# Sequence changes in a minibinder against an AsnC family transcriptional regulator

The target is an AsnC family transcriptional regulator from Aestuariispira; the sequence shown may be one domain of it.

Target sequence: MAGLDGTDRKIIAELSANARLPVTKLAARVGLSRTAVQLRIDRMERDGMIRGYRVELAESAIEKPKPTGAFIEIRLKERMKYAPIVAVMKKIPEVRECHNVSGDGDLILVVEQATPERIQEICEHLWNHPNVQSTNTIFVLSSPISPV

Starting minibinder sequence: ERYELILEFQRGDKSPIMRFTIVSDDLREILEIAEIIIRLQGLDPDDPEVREMVRRSLRRVEQ

Backbone model:
Amino acid sequence: MAGLDGTDRKIIAELSANARLPVTKLAARVGLSRTAVQLRIDRMERDGMIRGYRVELAESAIEKPKPTGAFIEIRLKERMKYAPIVAVMKKIPEVRECHNVSGDGDLILVVEQATPERIQEICEHLWNHPNVQSTNTIFVLSSPISPV
Amino acid sequence: ERYELILEFQRGDKSPIMRFTIVSDDLREILEIAEIIIRLQGLDPDDPEVREMVRRSLRRVEQ
């Protein structure tokens, strides 16, 4: 097993607190020359003890594709008995529309302003409903045309 | 090129099927959305069996 000596552990602790700490300051804090500290860091990186460095970003600085809405197609076991599931869906503010449709599915829900976690909660209501045979959730990726 | 990923979940043979359909010409977008869905089901996206499920479900489609 690869072991870390006490000086290695001090270096790791200082870098964990501030990875941008200049090597000259790090060396002063651990009582070594700049060169000795750099050699230890290089060894720890080469040996895989330091696997890398990452920046921690504020959530506002992270740009990720997050669905904010969905269409949920629902196939019912008994199509004519849709009223109870509509009653459940009416209580959910993010469910903006519910349509009884022709075609392969029976109902289409329009879900807006909902996180993926919230969309999952809506799916759980559907999953627990005795008249639901299957659902198909289609995430909204963008809305090139929006209401005026 | 357009890609389609269909993920299906079912808790038992008699339970409803919960399907998620993701269609995009951006494969990275599909995989990022799939990761969100997978984590929400309580599964690990890095699990080899889950990765294989995603691989088998991903298809190239014509527009």

None of the proteins described here was made or tested in the laboratory; the structures are computed, and every effect on binding is a prediction.

## 1. R11M

This change replaces Arg11, in a binder loop, with methionine. The design is predicted to bind about as well as the starting binder, which stays the running best. Arg11 forms a salt bridge with the target's Glu124 and packs against Trp127; Met11 holds neither contact steadily. Nearby, Pro16 loses a backbone hydrogen bond to Trp127 and Met18 its packing on Cys123, while Phe20 gains contact with Trp127 and Ile33 with Leu141. These gains may offset the lost charge pairing.

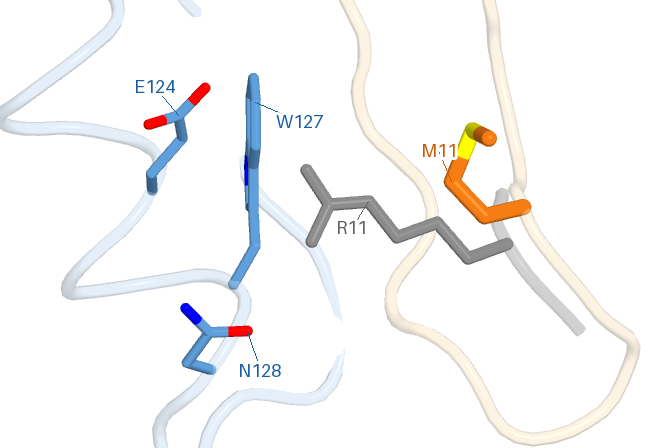
Close-up of R11M, with the old side chain in gray, the new one in orange and target residues Glu124, Trp127 and Asn128 in blue. Only one of the repeated predictions is pictured each time, with dashes for its possible hydrogen bonds; the text goes by what most predictions agree on, which may be fewer bonds.

## 2. T21V + V23P + Q41N + E62P

Two of these changes are in the second binder strand (21 and 23), one is in the first helix (41) and one in a loop near the end of the chain (62). Together they give a better predicted binder, and all four are carried forward. Thr21 hydrogen-bonds to the target's Asn136 and pairs with Thr137 through its backbone. Val21 loses the first bond, pairs with both Thr137 and Phe139, and packs on Ile138. Pro23 rests on Phe139, where Val23 had only marginal contact with Leu141. Asn41 keeps the hydrogen bond to Gln120, and position 62 is off the interface either way. Arg19 now hydrogen-bonds to Asn136. The added nonpolar contact at 21 and 23 probably helps, but the changes are not separated.

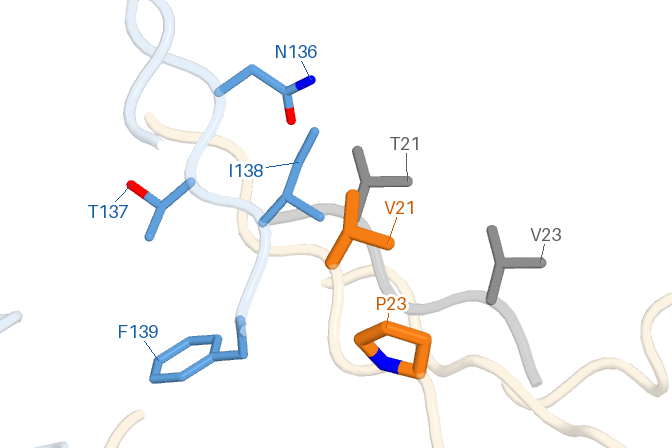
Close-up of T21V and V23P beside target residues Asn136, Thr137, Ile138 and Phe139.

## 3. E1S + F20Y

Position 1 is at the start of the chain, in a loop, and position 20 is in the middle of the second strand. With both changes the design is expected to be a stronger binder than the running best, and both are kept. Neither Glu1 nor Ser1 touches the target. Phe20 packs on Cys123, Thr137 and Phe139; Tyr20 keeps all of that packing and adds a hydrogen bond to Gln120. Tyrosine is in effect phenylalanine with a hydroxyl group, so the extra polar contact is a likely reason for the gain, though E1S was not tried separately.

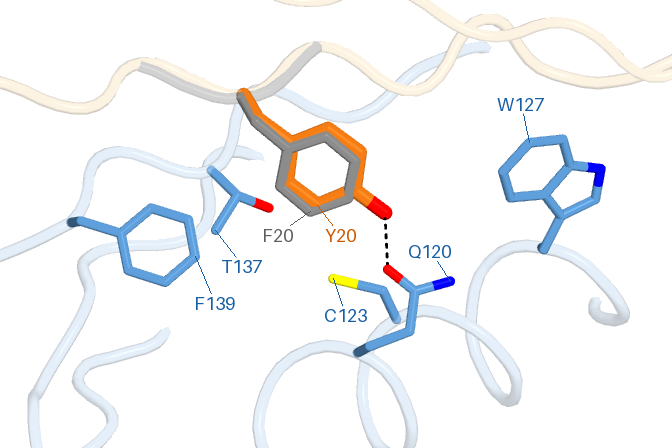
Close-up of F20Y beside target residues Gln120, Cys123, Trp127, Thr137 and Phe139.

## 4. G12P

Gly12 sits in the loop next to Arg11, and here it becomes proline. The result is a poorer predicted binder, so the running best is unchanged. Neither residue has a steady contact with the target, and no other contact is seen to change. The contacts therefore do not explain the drop. Proline is stiffer than glycine, so a strained loop is possible, but that is only an inference.

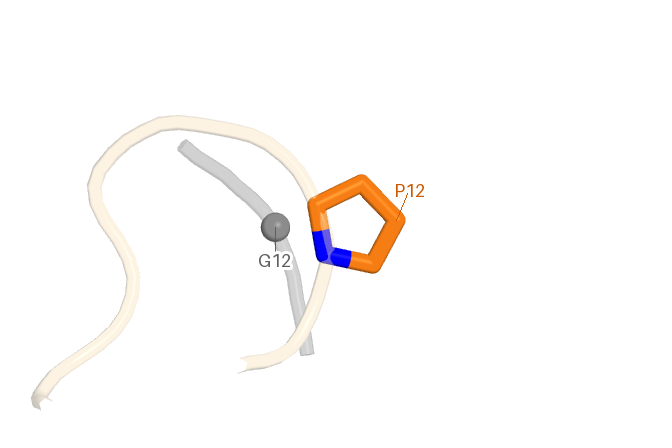
Close-up of G12P, where no target residue is close enough to be drawn.

## 5. S15E + V21T + I22F + M53L

These changes fall in the loop before the second strand (15), in that strand (21 and 22) and in the second helix (53). The design is predicted to bind far worse, and none of them is kept. Ser15 only grazes Trp127, and Glu15 does not reach the target. Thr21 regains a hydrogen bond to Asn136 while keeping its backbone pairing and its packing on Ile138. Phe22 still packs on Phe139, as Ile22 does, and position 53 touches nothing. Around them, Arg19 loses its bond to Asn136, Ile36 leaves Pro116, and Pro23 shifts from Phe139 to Ile138. The bulkier Phe22 may be what disturbs this packing, but the four changes cannot be told apart.

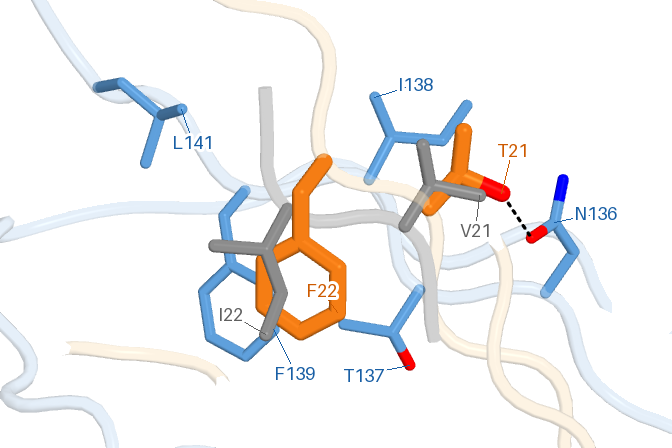
Close-up of V21T and I22F beside target residues Asn136, Thr137, Ile138, Phe139 and Leu141.

## 6. R11M + I17R

The loop change R11M returns, now joined by arginine at position 17, where the second strand begins. This pair is expected to be a weaker binder, and the running best stands. Met11 packs on Trp127 as Arg11 does, but the salt bridge with Glu124 is gone. At 17, the backbone hydrogen bonds to the target's Gln133 and Thr135 survive the swap, and Arg17 adds no contact of its own. Tyr20 loses its packing on Cys123, and Asn41 its hydrogen bond to Gln120. Losing the positive charge opposite Glu124 is a plausible cost, though the share due to I17R is unknown.

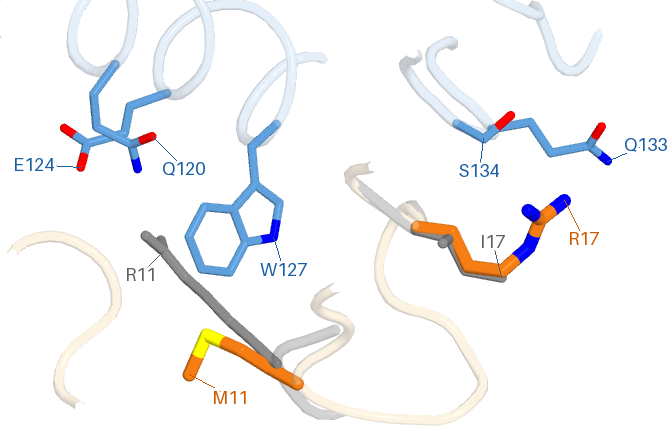
Close-up of R11M and I17R beside target residues Gln120, Glu124, Trp127, Gln133 and Ser134.

## 7. G12P + I36V

Proline at loop position 12 is tried again, this time with valine for Ile36 in the first helix. The design is predicted to bind worse than the running best, and neither change is adopted. Position 12 again has no steady contact. Val36 packs on Pro116 and Glu117 just as Ile36 does, although Asn41 loses its hydrogen bond to Gln120. Since G12P alone was also predicted to weaken binding, it may account for the result here, but the contacts give no direct reason.

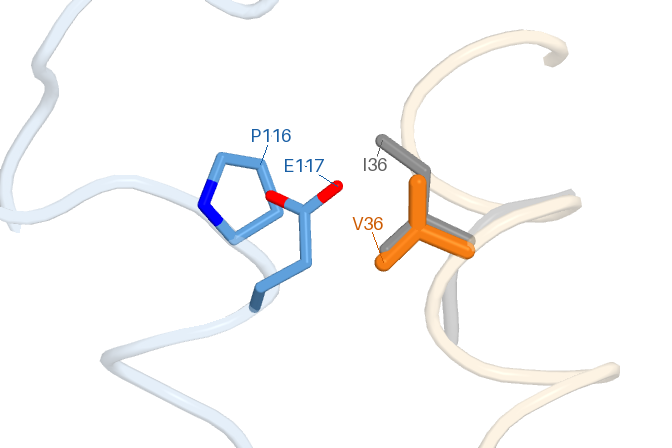
Close-up of I36V beside target residues Pro116 and Glu117.

## 8. F9L + Q10L + P16S + L40T

This set spans the end of the first strand (9), the loops on either side of Arg11 (10 and 16) and the first helix (40). It makes a far poorer predicted binder, and the running best remains. Phe9 packs on Trp127, whereas Leu9 has no steady contact. Gln10 grazes Trp127, and Leu10 does not. Pro16 packs on Trp127 and Val132; Ser16 instead uses its side chain to hydrogen-bond to the backbone of Gln133. Leu40 packs on Glu117 and Gln120, Thr40 on Gln120 and Glu124. Met18 and Tyr20 both lose Cys123, and Ile36 loses Pro116. Weaker nonpolar and aromatic cover over Trp127 probably contributes, but no single change can be blamed.

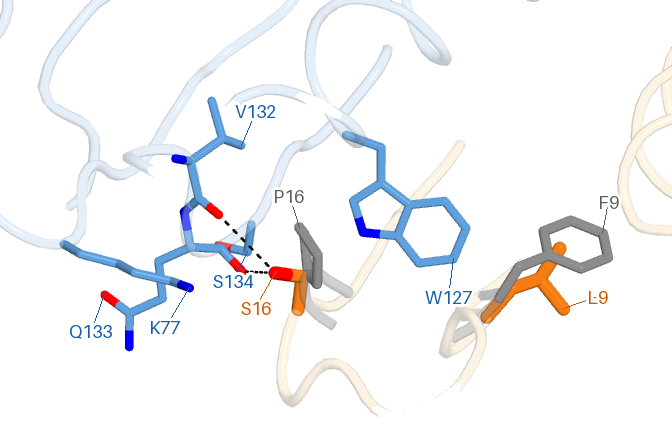
Close-up of F9L and P16S beside target residues Lys77, Trp127, Val132, Gln133 and Ser134.

## 9. S24D + I33F

Ser24 lies at the end of the second strand and Ile33 in the first helix, both near the target's Leu141. With aspartate and phenylalanine in their places, the design is predicted to bind far worse, and it is set aside. Asp24 packs on Leu141, which Ser24 only brushes. Phe33 covers the same three residues as Ile33: Pro116, Phe139 and Leu141. Its neighbors do shift: Pro23 loses Phe139, Glu29 loses Leu141 and Ile36 loses Glu117, while Leu40 gains Pro116. A charged group against nonpolar Leu141 and a larger ring at 33 are both possible causes, and the pair does not separate them.

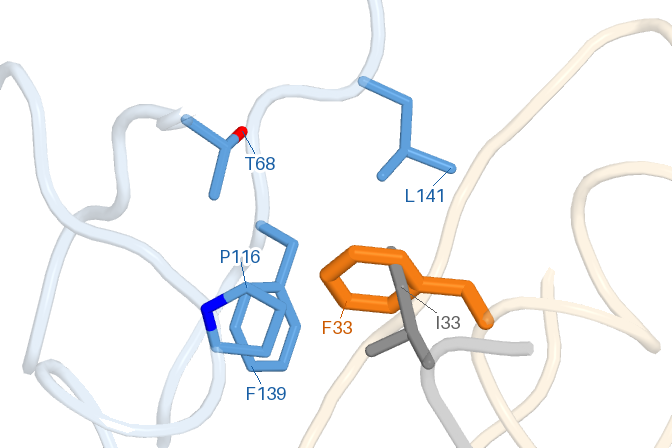
Close-up of I33F beside target residues Thr68, Pro116, Phe139 and Leu141.

## 10. I36V

Here valine replaces Ile36 in the first helix with no other change. The design is predicted to bind about as well as the running best, which is retained. Both side chains pack on Pro116 and Glu117, and Asn41 loses its hydrogen bond to Gln120. Valine is nonpolar like isoleucine and only slightly smaller, which probably explains why so little changes.

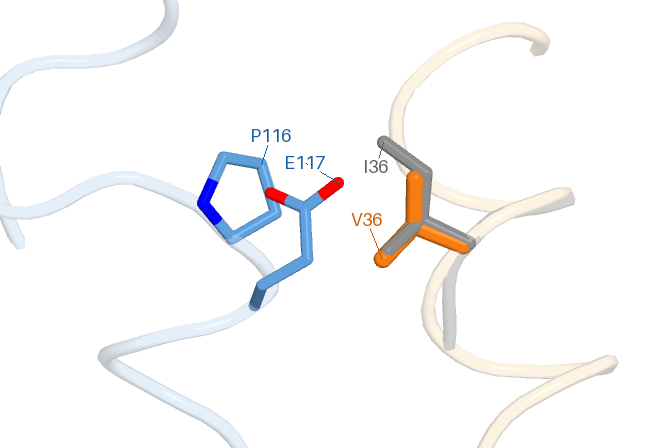
Close-up of I36V tested alone, beside target residues Pro116 and Glu117.

## 11. R11M

The first change of the series is repeated, now with the later changes in place around it. This time the design is a poorer predicted binder, and Arg11 stays. Arg11 has its salt bridge with Glu124 and its packing on Trp127; Met11 has no steady contact, and Tyr20 no longer packs on Cys123. Methionine cannot pair with a negative charge, a likely reason for the loss. In the starting binder the same swap made little predicted difference, so the value of Arg11 seems to depend on its surroundings.

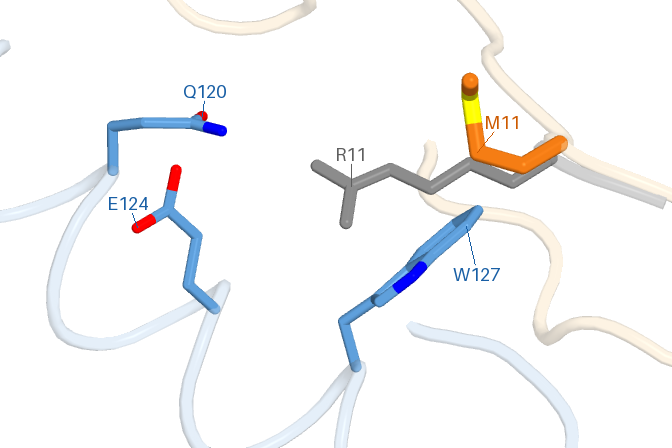
Close-up of R11M in the running best, beside target residues Gln120, Glu124 and Trp127.

## 12. I17L + Y20F + V21T + S24G

All four positions are in the second strand, and two of the changes, Y20F and V21T, restore the starting residues. The set is predicted to bind about equally well, and the running best is not replaced. Leu17 keeps the backbone bonds to Gln133 and Thr135. Phe20 loses the hydrogen bond to Gln120 and trades Cys123 for Trp127, still packing on Thr137 and Phe139. Thr21 gains a bond to Asn136 as Arg19 loses one, and Gly24 grazes Leu141 as Ser24 does. Met18 loses Cys123 and Thr135. Gains and losses may cancel, so the benefit of Tyr20 and Val21 is less certain than it first appeared.

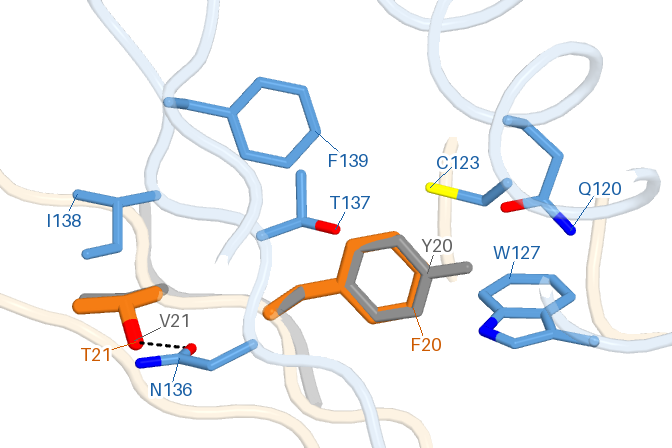
Close-up of Y20F and V21T beside target residues Gln120, Cys123, Trp127, Asn136, Thr137, Ile138 and Phe139.

## 13. Q10I + S15F + V21D + N41I

Two loop positions (10 and 15), the second strand (21) and the first helix (41) change together. The design is expected to be a much weaker binder, and all four are dropped. In the running best, Gln10 and Ser15 only graze Trp127, Val21 packs on Ile138 and pairs with the strand, and Asn41 hydrogen-bonds to Gln120. For the new design the model does not settle on a reliable placement against the target, so its contacts cannot be read. A charged aspartate facing nonpolar Ile138 is one plausible problem among four changes.

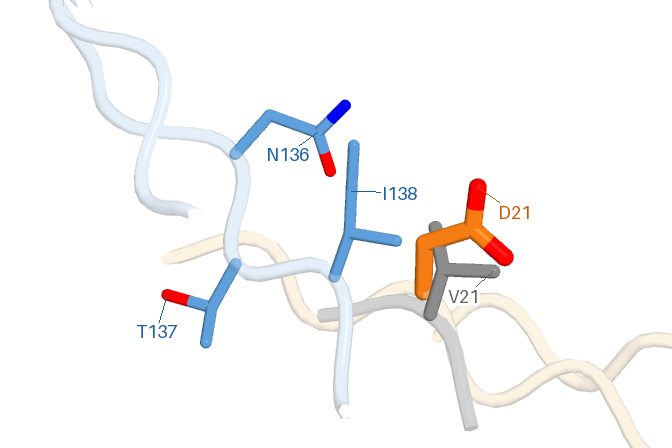
Close-up of V21D beside target residues Asn136, Thr137 and Ile138.

## 14. S24G

Ser24, at the end of the second strand, becomes glycine on its own. Predicted binding is about the same, and serine is retained. Both residues only brush Leu141, and Glu29 loses its packing on that same residue. The serine side chain does little at the interface, which fits the small effect of removing it.

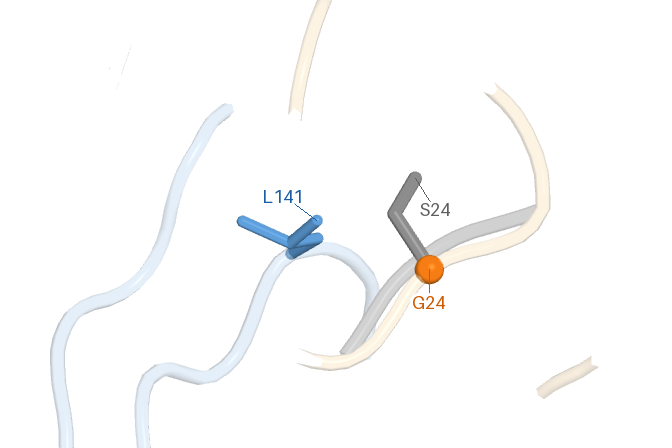
Close-up of S24G beside target residue Leu141.

## 15. L40G

Leu40, in the first helix, is cut back to glycine. The design is predicted to bind better than the running best, and Gly40 is carried forward. Leu40 packs on Glu117 and Gln120; Gly40 makes only slight contact with Gln120 and Glu124, and Asn41 loses its hydrogen bond to Gln120. Fewer contacts do not explain a gain. One possibility is that nonpolar leucine was poorly matched to these polar and charged residues.

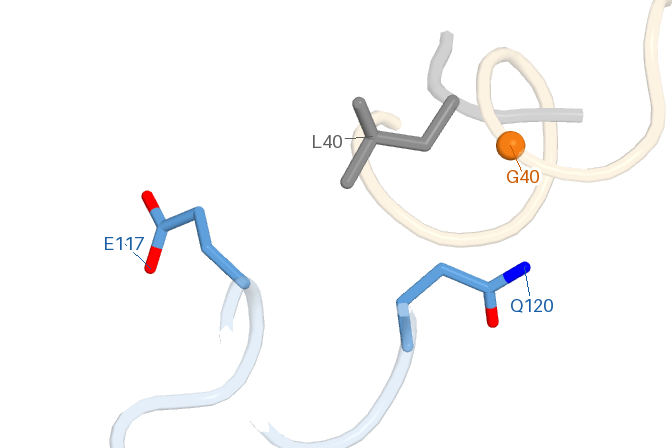
Close-up of L40G beside target residues Glu117 and Gln120.

## 16. M18K + R19L + P23D + I36V

Three changes are in the second strand and one, I36V, is in the first helix. Together they yield a far poorer predicted binder, and the running best holds. Met18 packs on Cys123, Trp127 and Thr135, but Lys18 only on Trp127. Leu19 keeps the backbone pairing with Thr135 and Thr137 and the packing on Asn136, yet loses the hydrogen bond to Asn136. Pro23 packs on Phe139, while Asp23 merely grazes Leu141. Val36 keeps its contacts, and Tyr20 loses Cys123. Putting charge at two nonpolar contact points, 18 and 23, probably hurts, though the changes are not isolated.

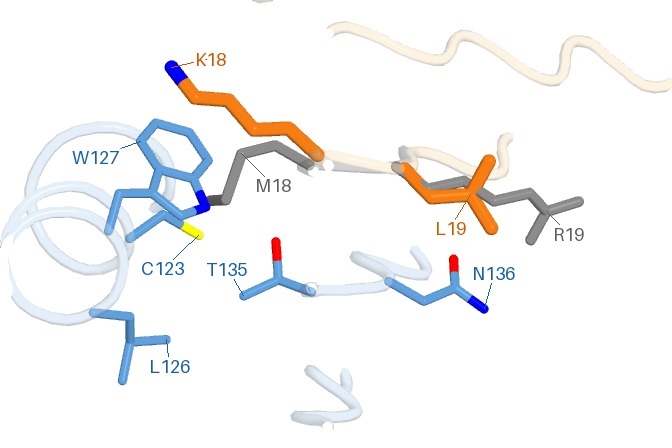
Close-up of M18K and R19L beside target residues Cys123, Leu126, Trp127, Thr135 and Asn136.

## 17. P16K + E29D

Pro16 is in the loop before the second strand, and Glu29 is in the first helix. With lysine and aspartate there, the design is predicted to bind worse, and neither change is kept. Pro16 packs on Trp127 and Val132. Lys16 keeps Trp127, loses Val132, and hydrogen-bonds through its side chain to the backbone of Trp127 and His129. Glu29 packs on Leu141, which the shorter Asp29 only grazes. Lost packing at both sites may outweigh the new hydrogen bonds, but the two effects are not separated.

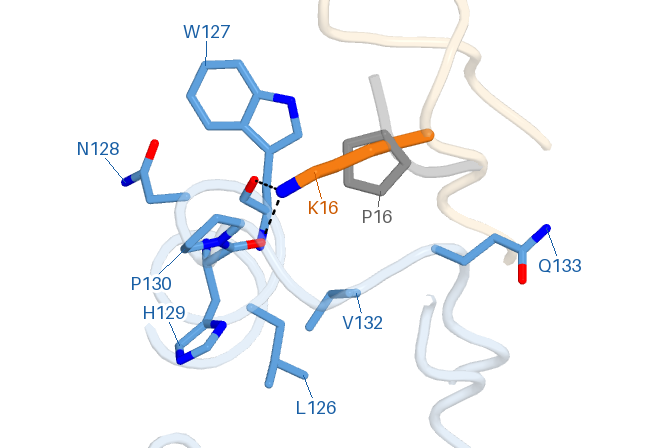
Close-up of P16K beside target residues Leu126, Trp127, Asn128, His129, Pro130, Val132 and Gln133.

## The final design

The overall best is the design from section 15, which carries E1S + F20Y + T21V + V23P + L40G + Q41N + E62P relative to the start. It is predicted to bind far better than the starting binder.

Final sequence: SRYELILEFQRGDKSPIMRYVIPSDDLREILEIAEIIIRGNGLDPDDPEVREMVRRSLRRVPQ

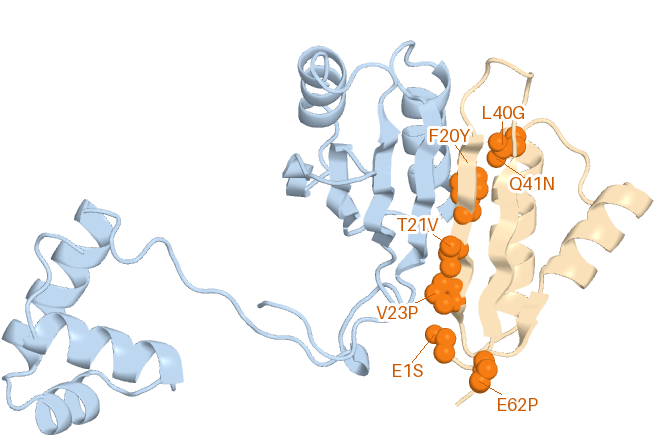
The whole final complex, with the target in pale blue, the binder in pale orange and the side chains that differ from the start shown as orange spheres.

## What this target wants from a binder

The predictions favor a binder strand that pairs with the target strand from Gln133 to Phe139. Positions 17, 19 and 21 do this through their backbones. That pairing persists in several weaker designs, so it is not enough alone; the side chains around it matter too.

Around Trp127, Cys123 and Val132, the predictions favor nonpolar or aromatic side chains: Phe9, Pro16, Met18 and an aromatic residue at 20. Tyr20 can also hydrogen-bond to Gln120, but its advantage over phenylalanine is uncertain. Replacements at 9, 16 and 18 appear only in weaker combinations, so their separate costs are unknown.

Near Ile138, Phe139, Leu141 and Pro116, nonpolar residues suit positions 21, 22, 23, 33, 36 and 37. Valine serves about as well as isoleucine at 36. Threonine at 21 may be tolerated, since one set containing it holds its predicted strength. Aspartate at 21, 23 or 24 is best avoided, although each was tried only alongside other changes.

Arg11 is the clearest charged contact, facing Glu124. Replacing it with methionine is predicted to weaken the improved binder, though not the starting one. Gly12 is best left alone, since proline there is predicted to weaken binding for reasons the contacts do not show.

At position 40, glycine is favored over leucine, a reminder that more contact does not always mean stronger predicted binding. The hydrogen bond from Asn41 to Gln120 seems dispensable, because it is absent from the final design.